The target was a bacterial RNA 2',3'-cyclic phosphodiesterase.

Target sequence: MSLPCNPEGLRRLFLAVWPADAECRQLAELAANVAGRRRVRDANLHLTLVFLDATDAERLAAYETALAGLMVPTLVLILDRYGYWPRSRILWLGCSETPPALVDLVADLHRRLRGCGFSPEQRAFQAHVTLARNFPGPAPKQAPTASVHWPIEEVALVESLQGETGSYYRVVRSWPAGCSGG

Starting nanobody, numbered sequentially: DVQLVESGGGLVQPGGSLRLSCAASGFTFSDYFMSWFRQAPGKEREFIGAISGSGGNTYYAVSEKGRFTISRDNSKNTLYLQMNSLRPEDTAVYYCAARLSFPGDPGGDEKDYWGQGTLVTVSS

Folding the sequences together gives this model.
Amino acid sequence: MSLPCNPEGLRRLFLAVWPADAECRQLAELAANVAGRRRVRDANLHLTLVFLDATDAERLAAYETALAGLMVPTLVLILDRYGYWPRSRILWLGCSETPPALVDLVADLHRRLRGCGFSPEQRAFQAHVTLARNFPGPAPKQAPTASVHWPIEEVALVESLQGETGSYYRVVRSWPAGCSGG
Amino acid sequence: DVQLVESGGGLVQPGGSLRLSCAASGFTFSDYFMSWFRQAPGKEREFIGAISGSGGNTYYAVSEKGRFTISRDNSKNTLYLQMNSLRPEDTAVYYCAARLSFPGDPGGDEKDYWGQGTLVTVSS
């Protein structure tokens, strides 16, 4: 029996950073080289910060209030290593050194969301971009042929939706990265 | 192998209470978002409530708010549904469902696991 797990009235939401076209193309090329047909669609490449999951309208309003005034740091991610999670069978690209500003951003998101009753994940944050699903493993032993340098321009609130060919995503709203003038 | 087994269903009079259990095995229970659904004869399966892997976040269908309470005990790998003030229209097969709530990636292609269901009949 095939029934959706995302029930009516609840939206599957997450906070993420989304690549611009240039970074997306670089990520897509790496994914194609190592995973071929198992690779994530170009449009789905992203880096998740917080998984909110099932969210009703009341919770969404509370989250948006908690995130009002969010300061998004200006930083550049350098994605330069492969990783693999055997349990979920996900091949991913990550950082040899996770920027402290990114770690602090995730901590700030968690703090704000706890303030409105959300219980963040217990596991430590692992910065990654999923390159492929249902990947048999192991991760490539060689480093990627080129690092992806990804300037962060915003944090997005994103909805995960189900289509006939798998998941697709829709940006609900965003918070731009600040500079000293703004 | 992943298994979800519901229990606690049966015949109950209107106004009564019933507690359903869903015993889980074959996975790390606390990593899974858990849900209750029900399906009355001739109707589509409908959502009742859900609970995050840690138990810190609960969600309810608007129509069921106030009568039903979802909870979990991660030390016993068990999901619960407490149903109070039962009515004949609550008669249905009740199912628990699980999906991975934490890979750090909301890919949406995670396999859903379903139990076989437990019948609840509310009738005088």
């Amino acid at each position: 029996m095939s029934l959706p797990c995302n029930p009516e009235g609840l939206r599957r939401l997450f906070l993420a950073v989304w690549p611009a076209d240039a970074e997306c193309r670089q990520l897509a090329e790496l994914a194609a080289n190592v995973a071929g047909r198992r690779r994530v669609r170009d449009a789905n490449l992203h880096l998740t910060l917080v998984f909110l999951d099932a969210t009703d309208a009341e919770r969404l309003a509370a989250y948006e209030t908690a995130l009002a005034g969010l300061m998004v740091p200006t930083l550049v991610l350098i994605l330069d290593r492969y990783g693999y999670w055997p349990r979920s069978r996900i091949l991913w690209l990550g950082c040899s050194e996770t920027p402290p500003a990114l770690v602090d951003l995730v901590a700030d998101l968690h703090r704000r969301l706890r303030g409105c009753g959300f219980s963040p994940e217990q596991r430590a944050f692992q910065a990654h971009v999923t390159l492929a699903r249902n990947f048999p493993g192991p991760a490539p032993k060689q480093a990627p042929t080129a690092s992806v340098h990804w300037p962060i321009e915003e944090v997005a609130l994103v909805e995960s939706l189900q289509g006939e060919t798998g998941s697709y995503y829709r940006v609900v709203r965003s918070w731009p990265a600040g500079c000293s003038g703004g | 192998d992943v298994q979800l087994v519901e229990s606690g269903g049966g015949l109950v009079q209107p106004g009564g209470s019933l507690r359903l259990s869903c015993a889980a095995s074959g996975f790390t229970f606390s990593d899974y978002f858990m849900s209750w659904f029900r399906q009355a004869p001739g109707k589509e399966r409908e959502f009742i409530g859900a609970i995050s892997g840690s138990g810190g976040n609960t969600y309810y269908a608007v129509s069921e708010k106030g009568r039903f309470t979802i909870s979990r005990d991660n030390s016993k790998n068990t999901l619960y549904l407490q149903m109070n003030s039962l009515r004949p229209e609550d008669t249905a097969v009740y199912y628990c469902a699980a999906r991975l709530s934490f890979p750090g990636d909301p890919g949406g292609d995670e396999k859903d696991y379903w139990g076989q269901g437990t019948l609840v009949t509310v009738s005088s």

Every effect on binding described here came from computation rather than experiment, as did the structures.

The first candidate, D112Y in CDR3, made the modelled interaction much stronger. Asp112 had rested against target Cys5, whereas the tyrosine lay against target Pro7 and Glu8 and hydrogen-bonded to the latter. Binder Phe33 and Ser35 also gained contacts with that glutamate. Removing a negative charge near it probably helped, and this became the parent sequence.

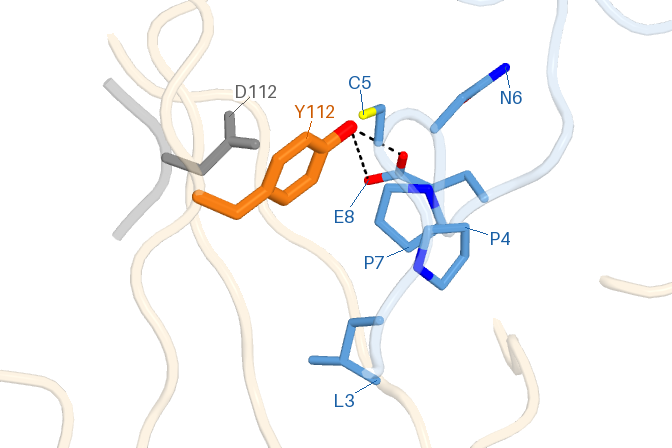
D112Y beside target Cys5, Pro7 and Glu8, with the old side chain gray, the new one orange and target residues blue. The close-ups each come from a single predicted structure, whose polar contacts are dashed; the description keeps to bonds found in a majority of the models.

With D31R/F33L in CDR1, predicted binding stayed about level. Position 31 traded a salt bridge to target Arg87 for a like-charge approach to target Arg123, and the leucine only grazed target Glu8 and Ala54, where the ring had packed. A new salt bridge from binder Arg99 to target Glu8 may have compensated. Neither change was kept.

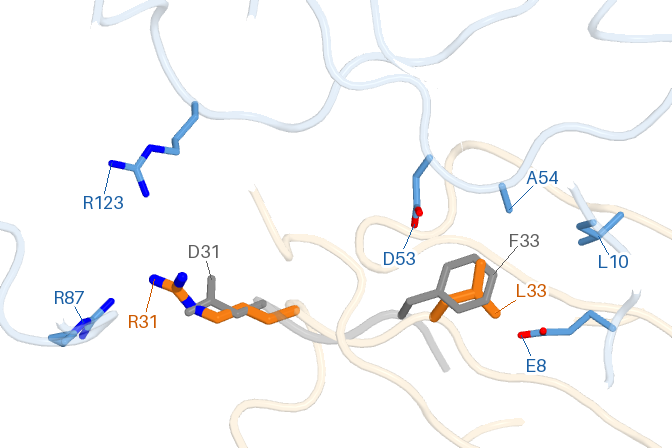
D31R/F33L with target Glu8, Ala54, Arg87 and Arg123.

Y112R also made no real difference to the modelled interaction, so the tyrosine stayed. Arginine still lay against target Pro7, while forming a salt bridge with Glu8 and a hydrogen bond to the Cys5 backbone. This stretch of the target apparently did not require an aromatic partner.

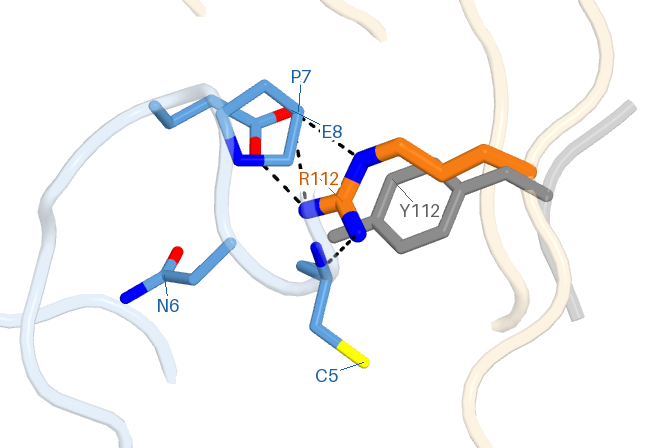
Y112R alongside target Cys5, Pro7 and Glu8.

The CDR3 candidate R99I was predicted to bind far more weakly and was dropped. Arg99 had formed a salt bridge with target Asp53, despite sitting near the positive target Arg12. Isoleucine cannot pair with a carboxylate, which may explain the loss, but the complex was too uncertain to show what it touched instead.

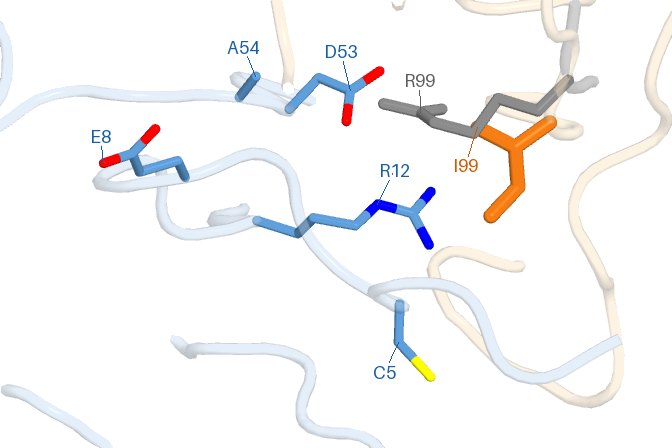
R99I with target Glu8, Arg12 and Asp53.

S101F/P106D, both in CDR3, weakened the modelled interaction and was not kept. Ser101's hydrogen bond to target Asp53 gave way to a ring against target Phe51 and Glu121. Pro106 had sat on target Phe14 and Phe51; the aspartate kept the first contact and reached target His46 and Arg133. The nanobody also shifted, and its Phe33 and Ser35 lost hold of target Glu8. This pair alone could not show which change was responsible.

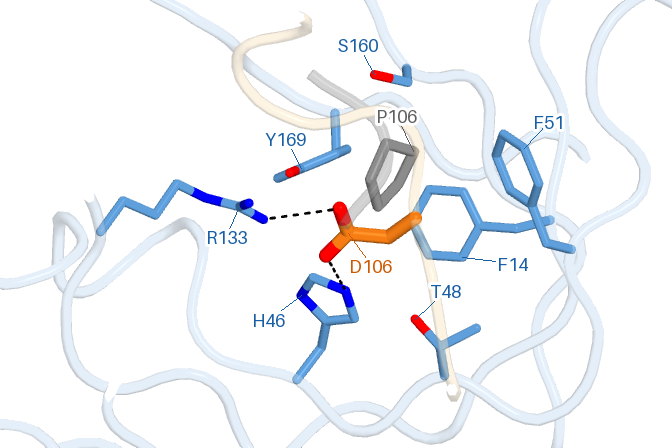
P106D among target Phe14, His46, Phe51 and Arg133.

Predicted binding fell steeply with S35R/D105T, which was discarded. In the parent sequence, Ser35 of CDR1 hydrogen-bonded to target Glu8, and Asp105 of CDR3 formed a salt bridge with target Arg133. No reliable arrangement emerged for the candidate, so crowding by the long arginine and loss of the charge pair were both only possible explanations.

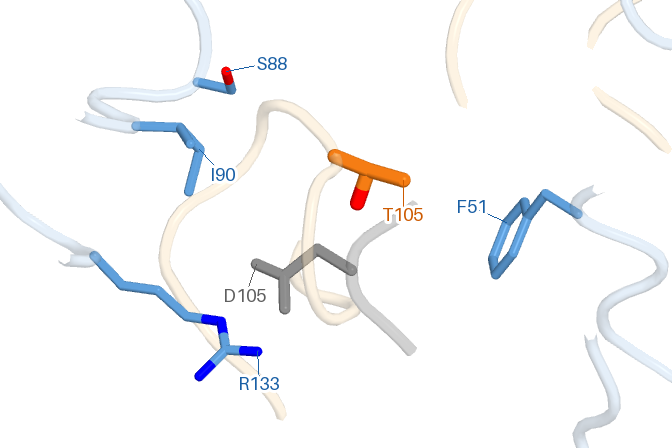
D105T laid onto the earlier design's pose, near target Ile90 and Arg133.

On its own, P106D left predicted binding essentially unchanged and was not adopted. The proline's contacts with target Phe14 and Phe51 and its backbone hydrogen bond to target Ser160 were exchanged for a salt bridge to target Arg133, seemingly an even trade. That pointed to S101F, alone or in combination, as the source of the earlier weakening.

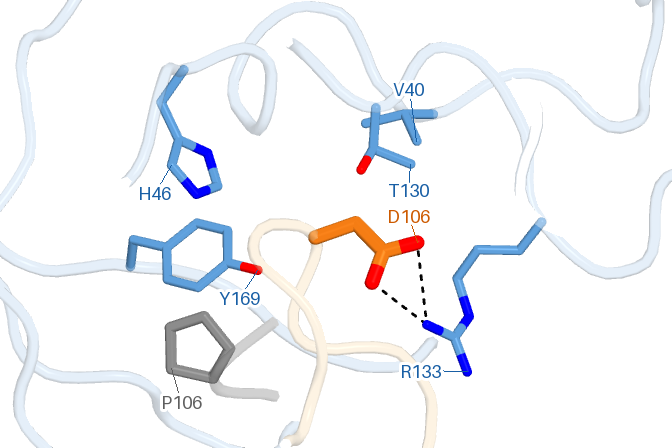
P106D near target His46 and Arg133, with the old binder laid onto the new pose.

The candidate carrying E110Q in CDR3 was predicted to bind more tightly. Glu110 had formed a salt bridge with target Arg12; glutamine stayed against that arginine and also touched target Gln162. Meanwhile, the backbone of binder Pro106 gained a hydrogen bond to the same arginine, and binder Arg99 stopped pressing on it. A better arrangement around this positive charge may have outweighed the lost salt bridge. E110Q joined the parent sequence.

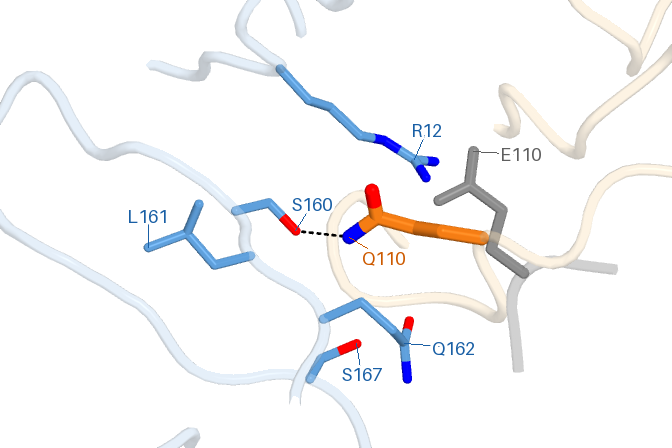
E110Q next to target Arg12 and Gln162.

Under P106D/Q110P, the modelled interaction became much weaker, and both changes were left behind. Asp106 again exchanged the target's aromatic patch for target Arg133, while Pro110 touched target Arg12 but no longer Gln162. Hydrogen bonds from binder Ser101 to target Asp53 and from binder Gly107 to target Ser167 disappeared. Since P106D had been tolerated in the previous parent sequence, a proline at 110 may have constrained the loop, perhaps in concert with the aspartate.

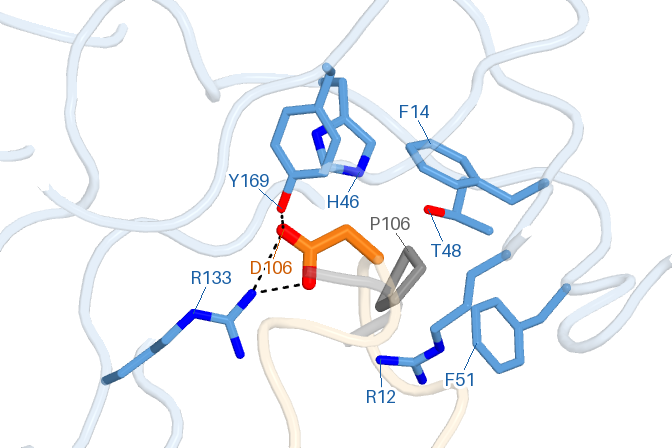
P106D with target Phe14, His46, Arg133 and Tyr169.

G107M in CDR3 led to weaker predicted binding, so the glycine remained. Its backbone had hydrogen-bonded to target Ser167 and Tyr169. Methionine kept the bond to the tyrosine and leaned against it, but lost the bond to the serine, while binder Pro106 came away from target Thr48. The added bulk apparently did not repay those losses.

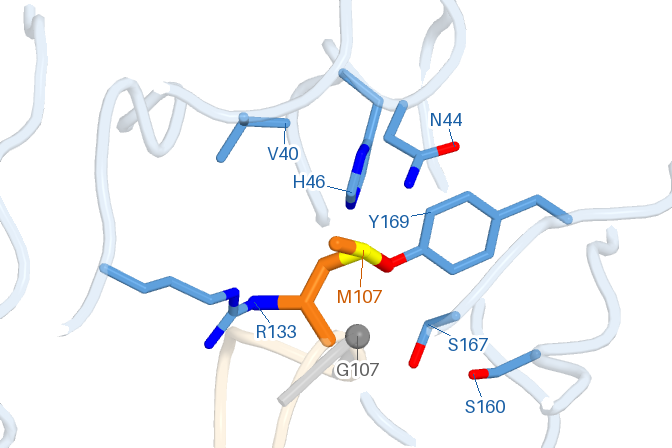
G107M near target Ser160, Ser167 and Tyr169.

Next came L100K/G104Y in CDR3, and the modelled interaction got stronger. Leu100's backbone had hydrogen-bonded to target Arg12, whereas the lysine found no consistent partner. Tyr104 preserved the glycine's backbone bond to target His128 and added a ring against target Trp85 and His128. In CDR2, Ser52 and Ser54 gained hydrogen bonds to target Glu121. Aromatic packing was a plausible contributor, though neither change was tested alone. Both were carried forward.

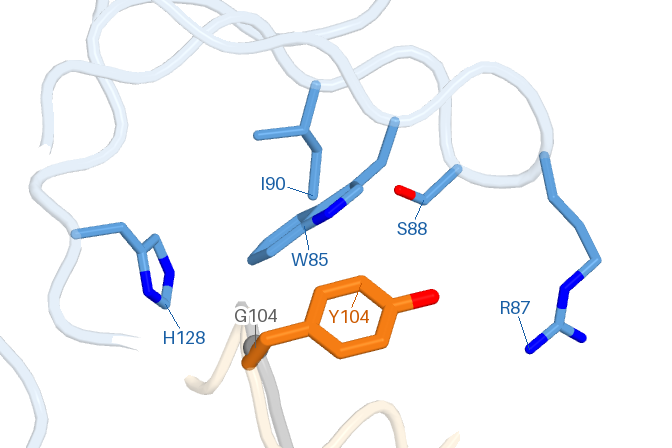
G104Y beside target Trp85 and His128.

T58R in CDR2 had no appreciable effect on predicted binding and was not retained. Both residues hydrogen-bonded to target Arg59 through the binder's backbone, which was probably why the side chain mattered little.

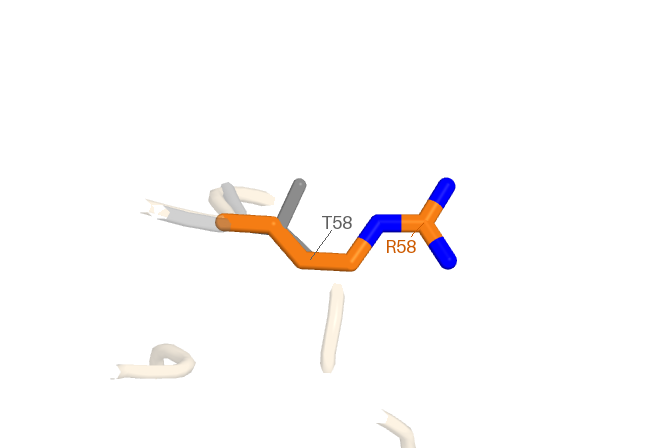
T58R, with no target residue close enough to be drawn.

After F33P in CDR1, the nanobody was predicted to bind far more weakly, and the change was rejected. Phe33 had lain against target Glu8 and Ala54, but proline made no lasting contact. The binder shifted, and its Tyr59 lost contact with target Leu10 and Ala54. Because leucine had been tolerated here alongside D31R, proline's backbone restriction may have mattered more than the missing aromatic ring.

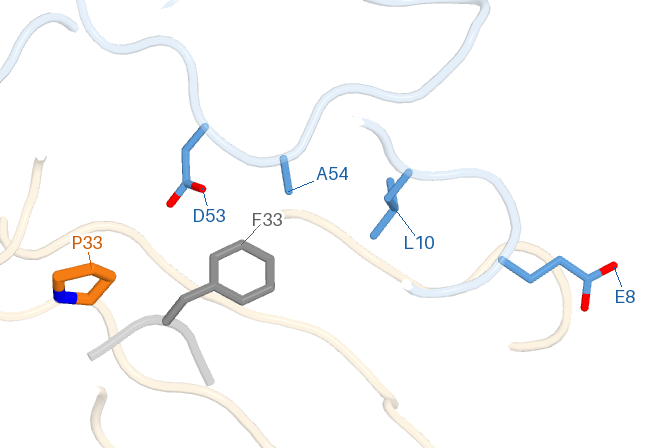
F33P with target Glu8, Leu10, Asp53 and Ala54.

The CDR2 pair G53K/G56N gave a weaker modelled interaction and was set aside. The glycines had only brushed the target, while Lys53 now lay against target Glu121 and Asn56 against target Ser119. Binder Asn57 lost its packing against that serine, as did binder Ser35 against target Glu8. These exchanges did not clearly explain the result, although the turn may have needed glycine's flexibility.

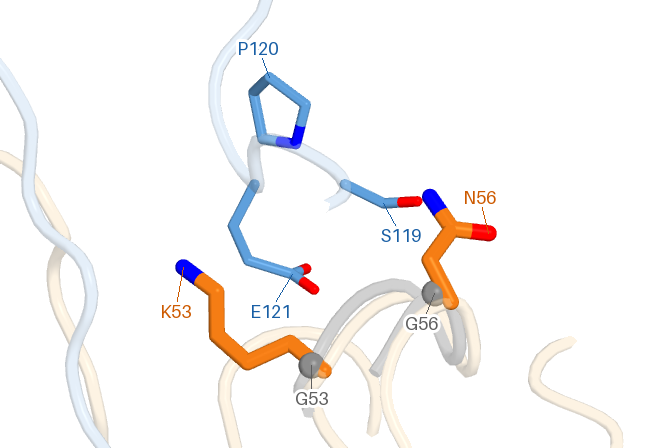
G53K/G56N by target Ser119, Pro120 and Glu121.

G107F/Y112V in CDR3 was predicted to bind about as tightly as the parent sequence, which stayed as it was. Phe107 lost the backbone bond to target Tyr169 but kept the one to Ser167, and it nestled among target residues including Arg12, Phe14 and Phe51. Val112 touched target Cys5 and Pro7 but gave up Glu8, which paired with binder Arg99 instead. Gains and losses may have cancelled, and a large residue at 107 was evidently possible in this setting.

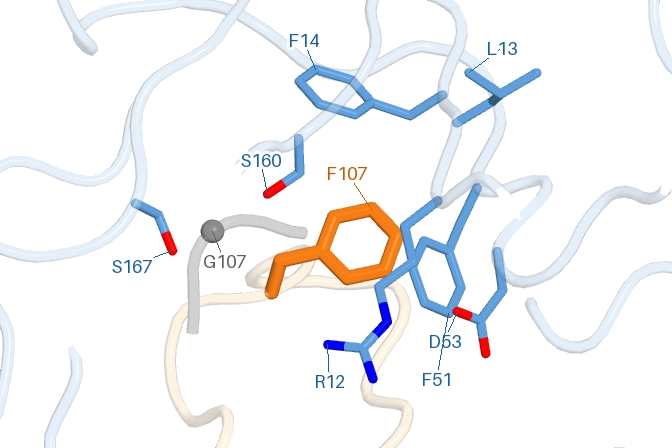
G107F among target Arg12, Phe14, Phe51 and Ser167.

The best design overall carried L100K/G104Y/E110Q/D112Y and was predicted to bind much more tightly than the starting nanobody, with a confidently modelled interface.

Final sequence: DVQLVESGGGLVQPGGSLRLSCAASGFTFSDYFMSWFRQAPGKEREFIGAISGSGGNTYYAVSEKGRFTISRDNSKNTLYLQMNSLRPEDTAVYYCAARKSFPYDPGGDQKYYWGQGTLVTVSS

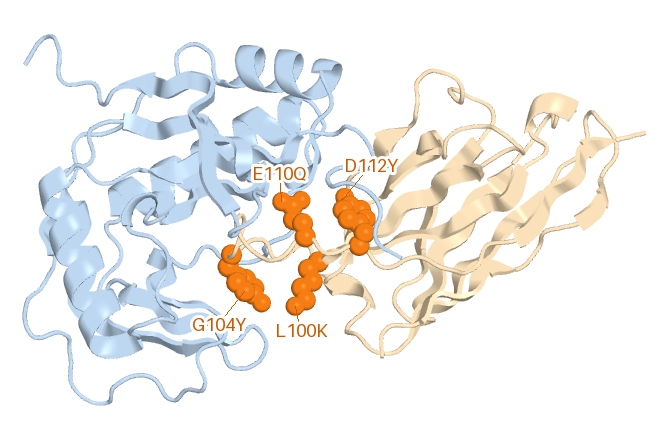
The whole final complex, with the target pale blue, the binder pale orange and the side chains of L100K/G104Y/E110Q/D112Y as orange spheres.

Taken together, the predictions favored a binder that covered target Pro7 and Glu8 with tyrosine or arginine at 112 rather than aspartate, supported by a hydrophobic side chain at 33 and the small, polar Ser35. In CDR3, they favored arginine at 99 facing target Asp53, and neutral glutamine over glutamate at 110 beside target Arg12. Tyrosine at 104, against target Trp85 and His128, was favored together with lysine at 100.

The best model also kept binder Ser101 bonded to target Asp53 and binder Asp105 paired with target Arg133, though neither was tested alone. Position 106 accepted either proline on the target's aromatic patch or aspartate reaching its Arg133. The changes to avoid, by these predictions, were proline at 33, isoleucine at 99 and methionine at 107, along with the pairs S35R/D105T, S101F/P106D, P106D/Q110P and G53K/G56N.